# Mutating a minibinder against a streptococcal tetratricopeptide repeat protein

The target was a tetratricopeptide repeat protein from Streptococcus.

Target sequence: MVAYFSEDQLKLSVNNYEQGFLRFKLKRYDDAIGYLKMSLEQAQKTDDLIAQACAYRGLGETYLAMETQDLAKIHLTTALALFVEAGDDLGAEEVKLLIQE

Starting binder sequence: MTERERRLAAIEAELRETFRPIPEEQARELRAEGLDPADFGIDDGSLSPMLPALARRILREQEAAQ

Structure prediction before any mutation:
Amino acid sequence: MVAYFSEDQLKLSVNNYEQGFLRFKLKRYDDAIGYLKMSLEQAQKTDDLIAQACAYRGLGETYLAMETQDLAKIHLTTALALFVEAGDDLGAEEVKLLIQE
Amino acid sequence: MTERERRLAAIEAELRETFRPIPEEQARELRAEGLDPADFGIDDGSLSPMLPALARRILREQEAAQ
């Protein structure tokens, strides 16, 4: 099965997201933000709405954990809009729940 | 399990293998150097939110191409 990725930018975005998610689980929030911002920048160089939405979600979740409510809401609202545009109903529903926190 | 669910799970498994945290051999090398492998990756069996979302997108694209 052939992956539907741009080899350079999308693959880098996914790798950086996974590294950021790991730091988030370790509660190393500043490190997580750094990786997630790189993931977002790389995703934005593609037309992949899902990669962009996930990077915004990851930043939003991290800002929630850091109790930075304004930044969290901005990023989660952007992620929600992107999941809706991409037609990913489950992704959109998950983000809606995060916004209500 | 439906056929769609089976195909989705297969795509998720492929993505997890592609983007796995560092292999056990590399983890052993880090420990031999006095480093904590957790600082470089943890395979705790969970999926990040991104891999399932990408799998759903890949499946939708495959279905649209039929």

All structures and effects of mutations described here were predicted by computer, and none was measured.

## The binder's second helix

The first mutant was L51F/R57L. Binder Leu51 had only grazed target Val14 and Glu18, while binder Arg57 had rested on target Ile50 and formed a salt bridge with Asp48. The mutant ranked level with the starting design, which remained the incumbent, or best design so far. Phe51 made fuller contact with Val14 and Glu18, and Leu57 kept only Ile50. Either the salt bridge mattered little, or the added packing offset its loss.

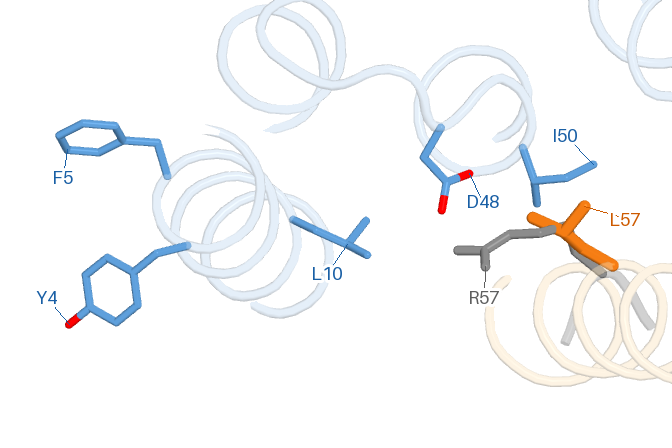
R57L near target Asp48 and Ile50, with the old side chain in gray, the new one in orange and target residues in blue. In every panel, a dashed line is a polar contact in that particular model; the text counts only contacts that most of the models share.

R56Y/E61Y replaced binder Arg56, which had paired with target Asp88 and lain against Leu90, and binder Glu61, which had no lasting partner. It scored far below the incumbent. The binder could not be placed reliably, so there were no new contacts to interpret. Loss of the charge pair was a plausible cause, although the two mutations were not separated.

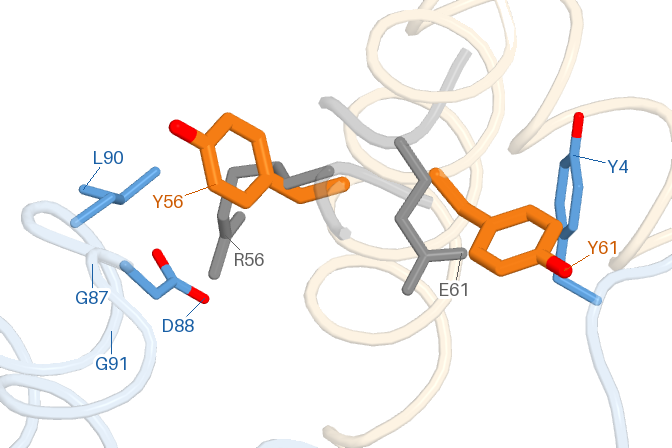
R56Y/E61Y laid onto the earlier design's pose, near target Tyr4, Asp88 and Leu90.

P49F changed binder Pro49, which had sat at the start of the second helix against target Tyr17, Phe21 and Arg57. The mutation was predicted to destabilize the complex. Phe49 kept two of those partners and exchanged Phe21 for target Cys54. The large aromatic ring may have fitted this site less well than the compact proline.

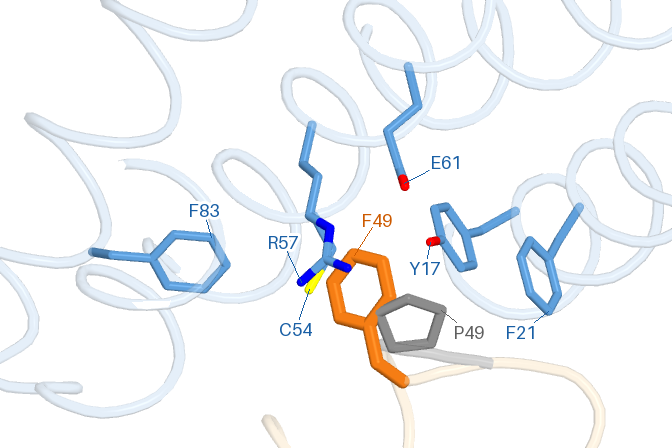
P49F among target Tyr17, Phe21, Cys54 and Arg57.

M50F/P52A altered binder Met50, which had nestled among target Val14, Tyr17, Ala51 and Cys54, and binder Pro52, which had made no consistent contact. The mutant ranked better and became the incumbent. Phe50 touched the same residues as the methionine. Its ring might have filled the hydrophobic pocket more snugly, or Ala52 might have steadied the helix by supplying the backbone hydrogen bond donor that proline lacks.

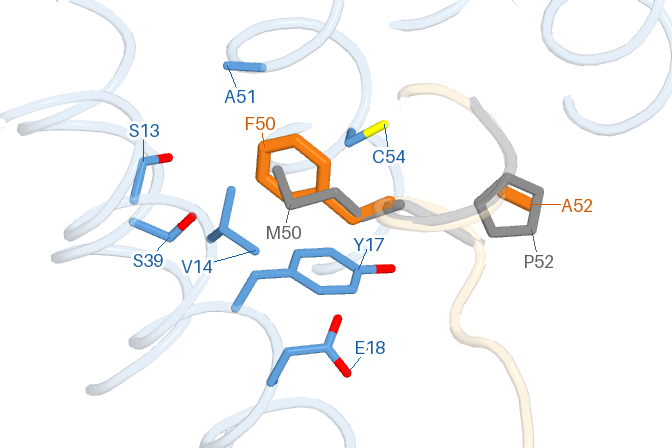
M50F/P52A with target Val14, Tyr17, Ala51 and Cys54.

E61R, made on this new background, reversed the charge of binder Glu61, which still had no regular target partner. It was predicted to be harmless but brought no gain, and it was not kept. Arg61 found no partner either, probably explaining why the charge made so little difference.

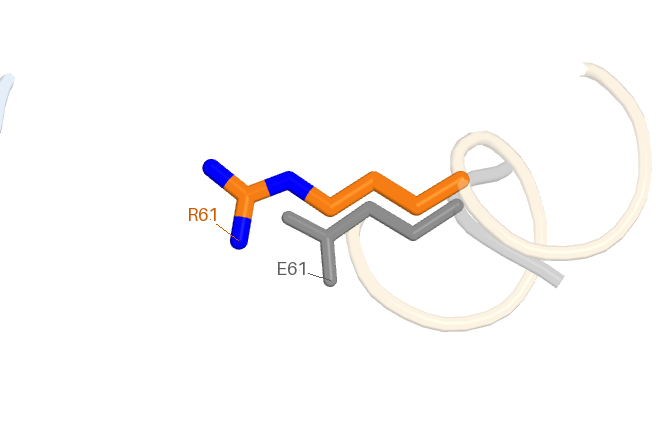
E61R, with no target residue near enough to be drawn.

P49L/L51M replaced binder Pro49, then against target Phe21 and Arg57, and binder Leu51, then against target Glu18. It scored below the incumbent. Leu49 held only target Arg57, and Met51 merely brushed Val14 and Glu18. The binder shifted, so that its loop lost salt bridges to target Lys25 and Arg28 while its first helix gained others. Another large hydrophobic residue at position 49 may have unsettled the fit, though Met51 could have contributed.

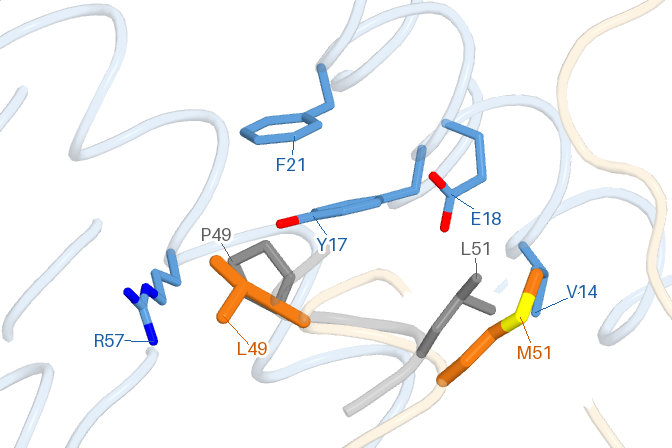
P49L/L51M beside target Val14, Glu18, Phe21 and Arg57.

## The first helix and the connecting loop

E33L changed binder Glu33, a first-helix residue without a persistent target contact. The ranking hardly moved, and the incumbent stayed. Leu33 did not engage the target either. A salt bridge between binder Asp39 and target Arg28 disappeared, which suggested that it had contributed little.

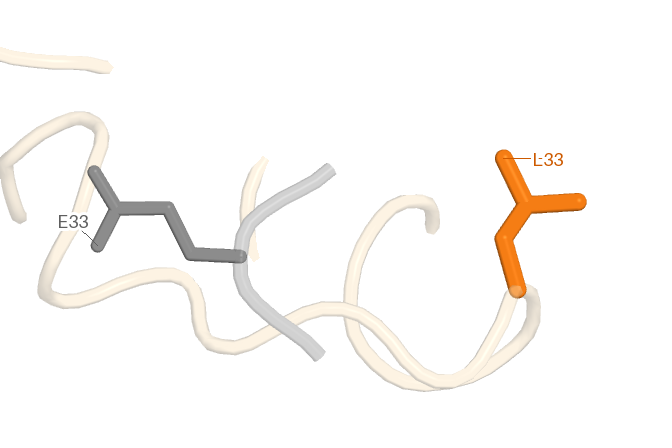
E33L with the old binder laid onto the new pose and no target residue close enough to show.

F19V/D44E shortened binder Phe19, which had leaned on target Val14, and lengthened binder Asp44, a loop residue paired with target Lys25. Together they were predicted to be harmful. Val19 only skimmed target Val14 and Asn15, Glu44 lost the salt bridge, and the binder moved, bringing its first helix onto target Leu22 and Leu26. Either mutation could have been responsible. Keeping a negative charge at position 44 had not been enough to keep its pairing.

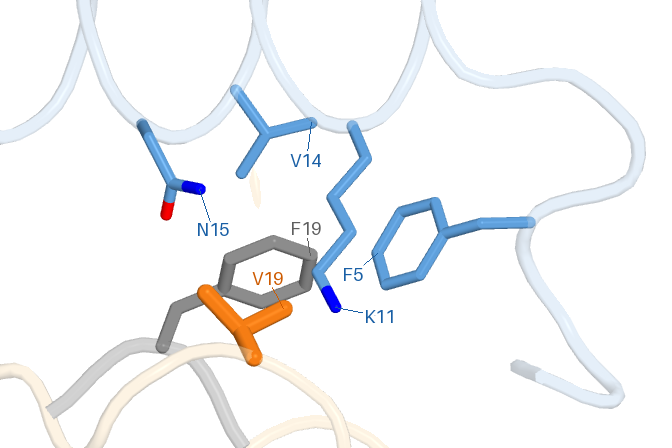
F19V near target Phe5, Lys11, Val14 and Asn15.

## The pocket around target Tyr17

F50M restored methionine in place of binder Phe50, which had contacted target Val14, Tyr17, Ala51 and Cys54. The mutant scored about even with the incumbent, so Phe50 stayed. Met50 reached all the same residues. Because this mutant differed from the start only by P52A, it hinted that Ala52 had contributed to the earlier gain and that the aromatic ring was dispensable.

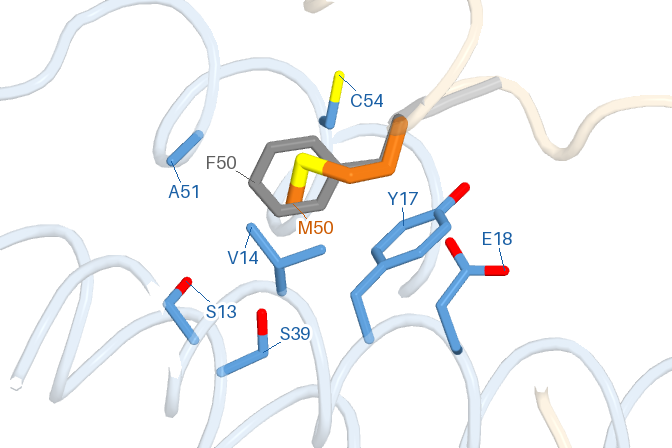
F50M among target Val14, Tyr17, Ala51 and Cys54.

E29D/F50L changed the same pocket residue along with binder Glu29, which had no stable contact from its place in the first helix. The pair was predicted to be neutral and was not carried forward. Asp29 remained unengaged, and Leu50 kept target Val14, Tyr17 and Cys54 while losing Ala51. The pocket appeared to accept several sizeable hydrophobic side chains.

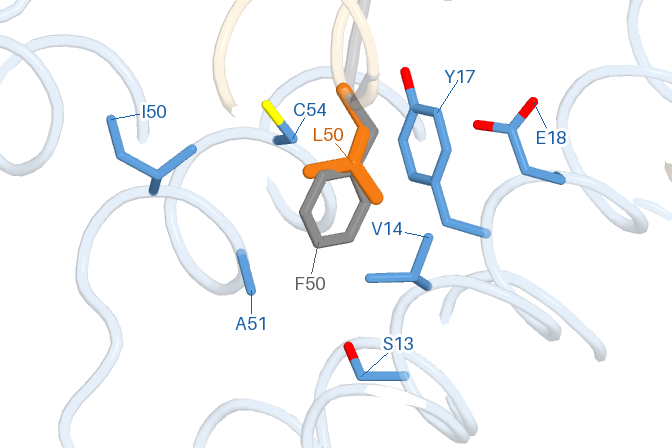
F50L with target Val14, Tyr17, Ile50, Ala51 and Cys54.

P49D put a small acid in place of binder Pro49, which had rested on target Phe21 and Arg57. It ranked far better and became the incumbent. Asp49 formed a salt bridge with target Arg57 and a hydrogen bond with Tyr17, polar partners that phenylalanine and leucine could not have satisfied in this way. The pose also shifted: binder Ile22 met target Asn15 and Glu18, and binder Gln26 hydrogen-bonded to the Glu18 backbone, while the loop's salt bridges to target Lys25 and Arg28 were lost. The gain belonged to this one mutation, but it may have reflected both the polar pairing and the new seating.

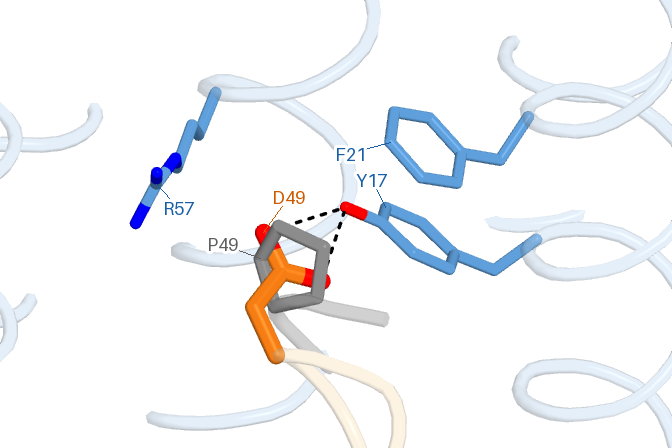
P49D beside target Tyr17, Phe21 and Arg57.

## The target helix from Glu18 to Leu26

M1P/P23F altered binder Met1 at the chain's tip and Pro23 in the first helix, neither of which had consistently touched the target. It ranked alongside the incumbent and was set aside. Pro1 stayed free, while Phe23 lay against target Glu18. That contact with a charged residue probably offered little hydrophobic burial.

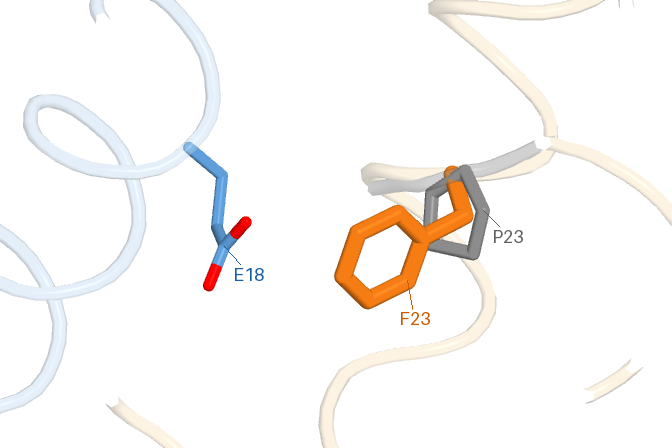
P23F, from the M1P/P23F mutant, next to target Glu18.

P23F alone then replaced the same unengaged binder proline. It was predicted to leave the complex about as stable as before, and the incumbent was retained. Phe23 again reached Glu18, and in both mutants binder Phe40 took over from Ile42 on target Leu22. The matching results argued against M1P having masked a benefit.

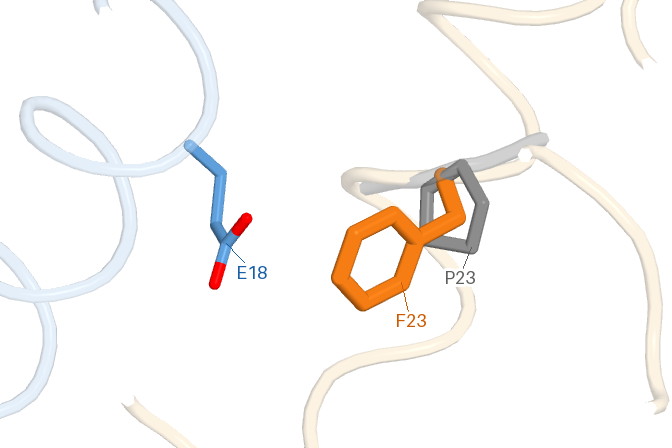
P23F as a single mutation, next to target Glu18.

Q26V/D49P/R57Q changed both binder helices. Gln26 had bonded to the backbone of target Glu18 and touched Leu22, Asp49 had engaged target Tyr17 and Arg57, and the binder's own Arg57 had paired with target Asp48 and rested on Ile50. The mutant scored above the incumbent and replaced it. Val26 kept Leu22, Gln57 kept Ile50, and Pro49 returned to target Phe21 and Arg57. In the binder's loop, Gly41 took over from Phe40 in making a backbone hydrogen bond to target Lys25, and Ile42 reached target Leu26.

Valine may have suited the leucine-rich patch better than glutamine, but no mutation could be credited individually. The contacts did not readily explain how the combination made up for losing Asp49.

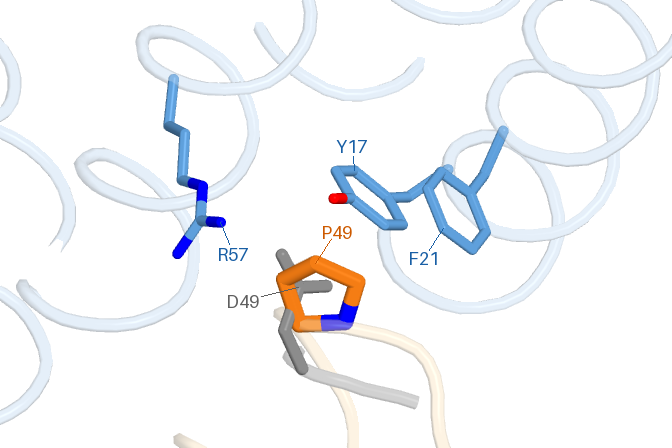
D49P beside target Tyr17, Phe21 and Arg57.

F40V/I42F/R56W replaced binder Phe40, which had touched target Leu26, binder Ile42, which had spanned target Leu22 and Leu26, and binder Arg56, the partner of target Asp88 and Leu90. It was predicted to destabilize the complex greatly. Val40 kept Leu26, Phe42 held only Leu22, Trp56 scarcely reached its neighbors, and the Gly41 hydrogen bond vanished. This second large drop with an aromatic residue at position 56 pointed toward the lost salt bridge, although the loop changes may have shared the blame.

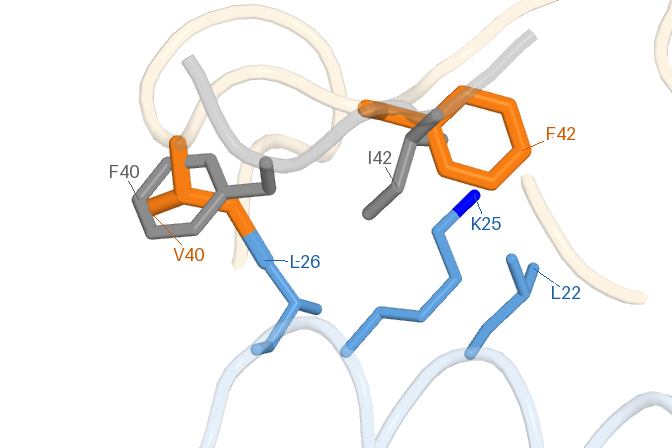
F40V/I42F near target Leu22, Lys25 and Leu26.

F40A/G41W/P49Q changed binder Phe40 on target Leu26, binder Gly41 with its backbone bond to target Lys25, and binder Pro49 on target Phe21 and Arg57. It ranked far worse than the incumbent. Ala40 and Trp41 instead met target Leu22 and Glu18, respectively, and Gln49 kept only target Arg57. Binder Ile22 also lost its hold on target Asn15, Glu18 and Gln19. Glycine permits backbone shapes that tryptophan disfavors, so a rearranged loop may have displaced the first helix, but the other mutations could also have hurt.

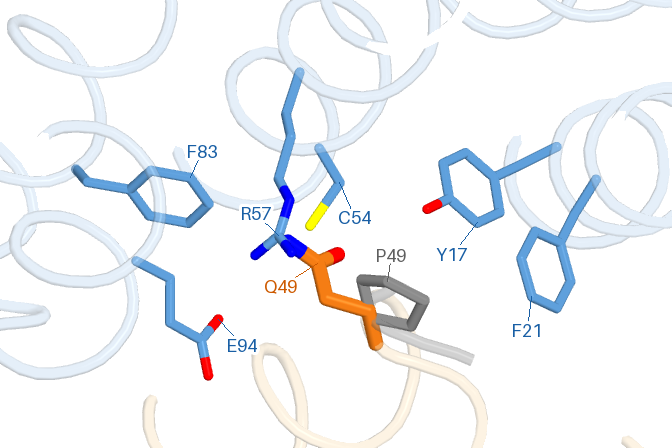
P49Q among target Tyr17, Phe21, Cys54 and Arg57.

## The interface as a whole

The best design was the incumbent produced by Q26V/D49P/R57Q. With proline restored at position 49, it differed from the start by Q26V/M50F/P52A/R57Q. It ranked far better than the starting design, and its interface was predicted with confidence.

Final binder sequence: MTERERRLAAIEAELRETFRPIPEEVARELRAEGLDPADFGIDDGSLSPFLAALARQILREQEAAQ

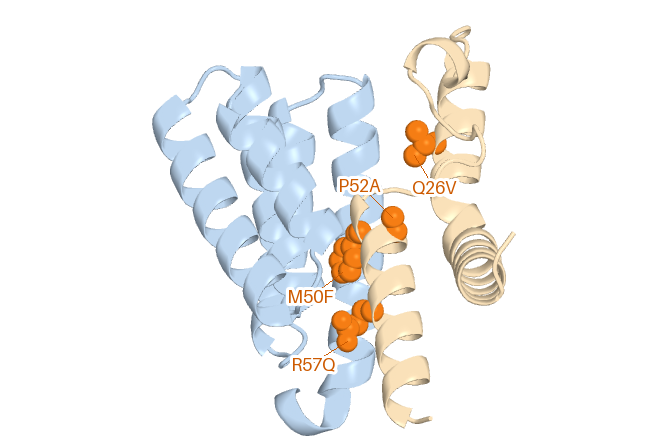
The final complex, with the target in pale blue, the binder in pale orange and the side chains that differ from the start as orange spheres.

The predictions favored a sizeable hydrophobic residue at binder position 50, in the pocket lined by target Val14, Tyr17, Ala51 and Cys54, where phenylalanine, methionine and leucine all served. Position 49 did best with a compact proline or with an aspartate that could pair with target Arg57 and Tyr17. Every incumbent kept binder Arg56 opposite target Asp88, whereas the salt bridge from binder position 57 appeared expendable.

Along the target helix from Val14 to Leu26, the favored design presented nonpolar side chains: Phe19, Ile22, Val26 and Leu30 from its first helix, and Phe40 and Ile42 from its loop, with the backbone of Gly41 bonding to target Lys25. Single mutations at binder positions 23, 33 and 61 offered little.

The predictions disfavored larger side chains at binder position 49. On the less certain evidence of combined mutations, they also argued against putting an aromatic residue in place of Arg56, shrinking Phe19 while altering Asp44, or reshaping the loop around Gly41.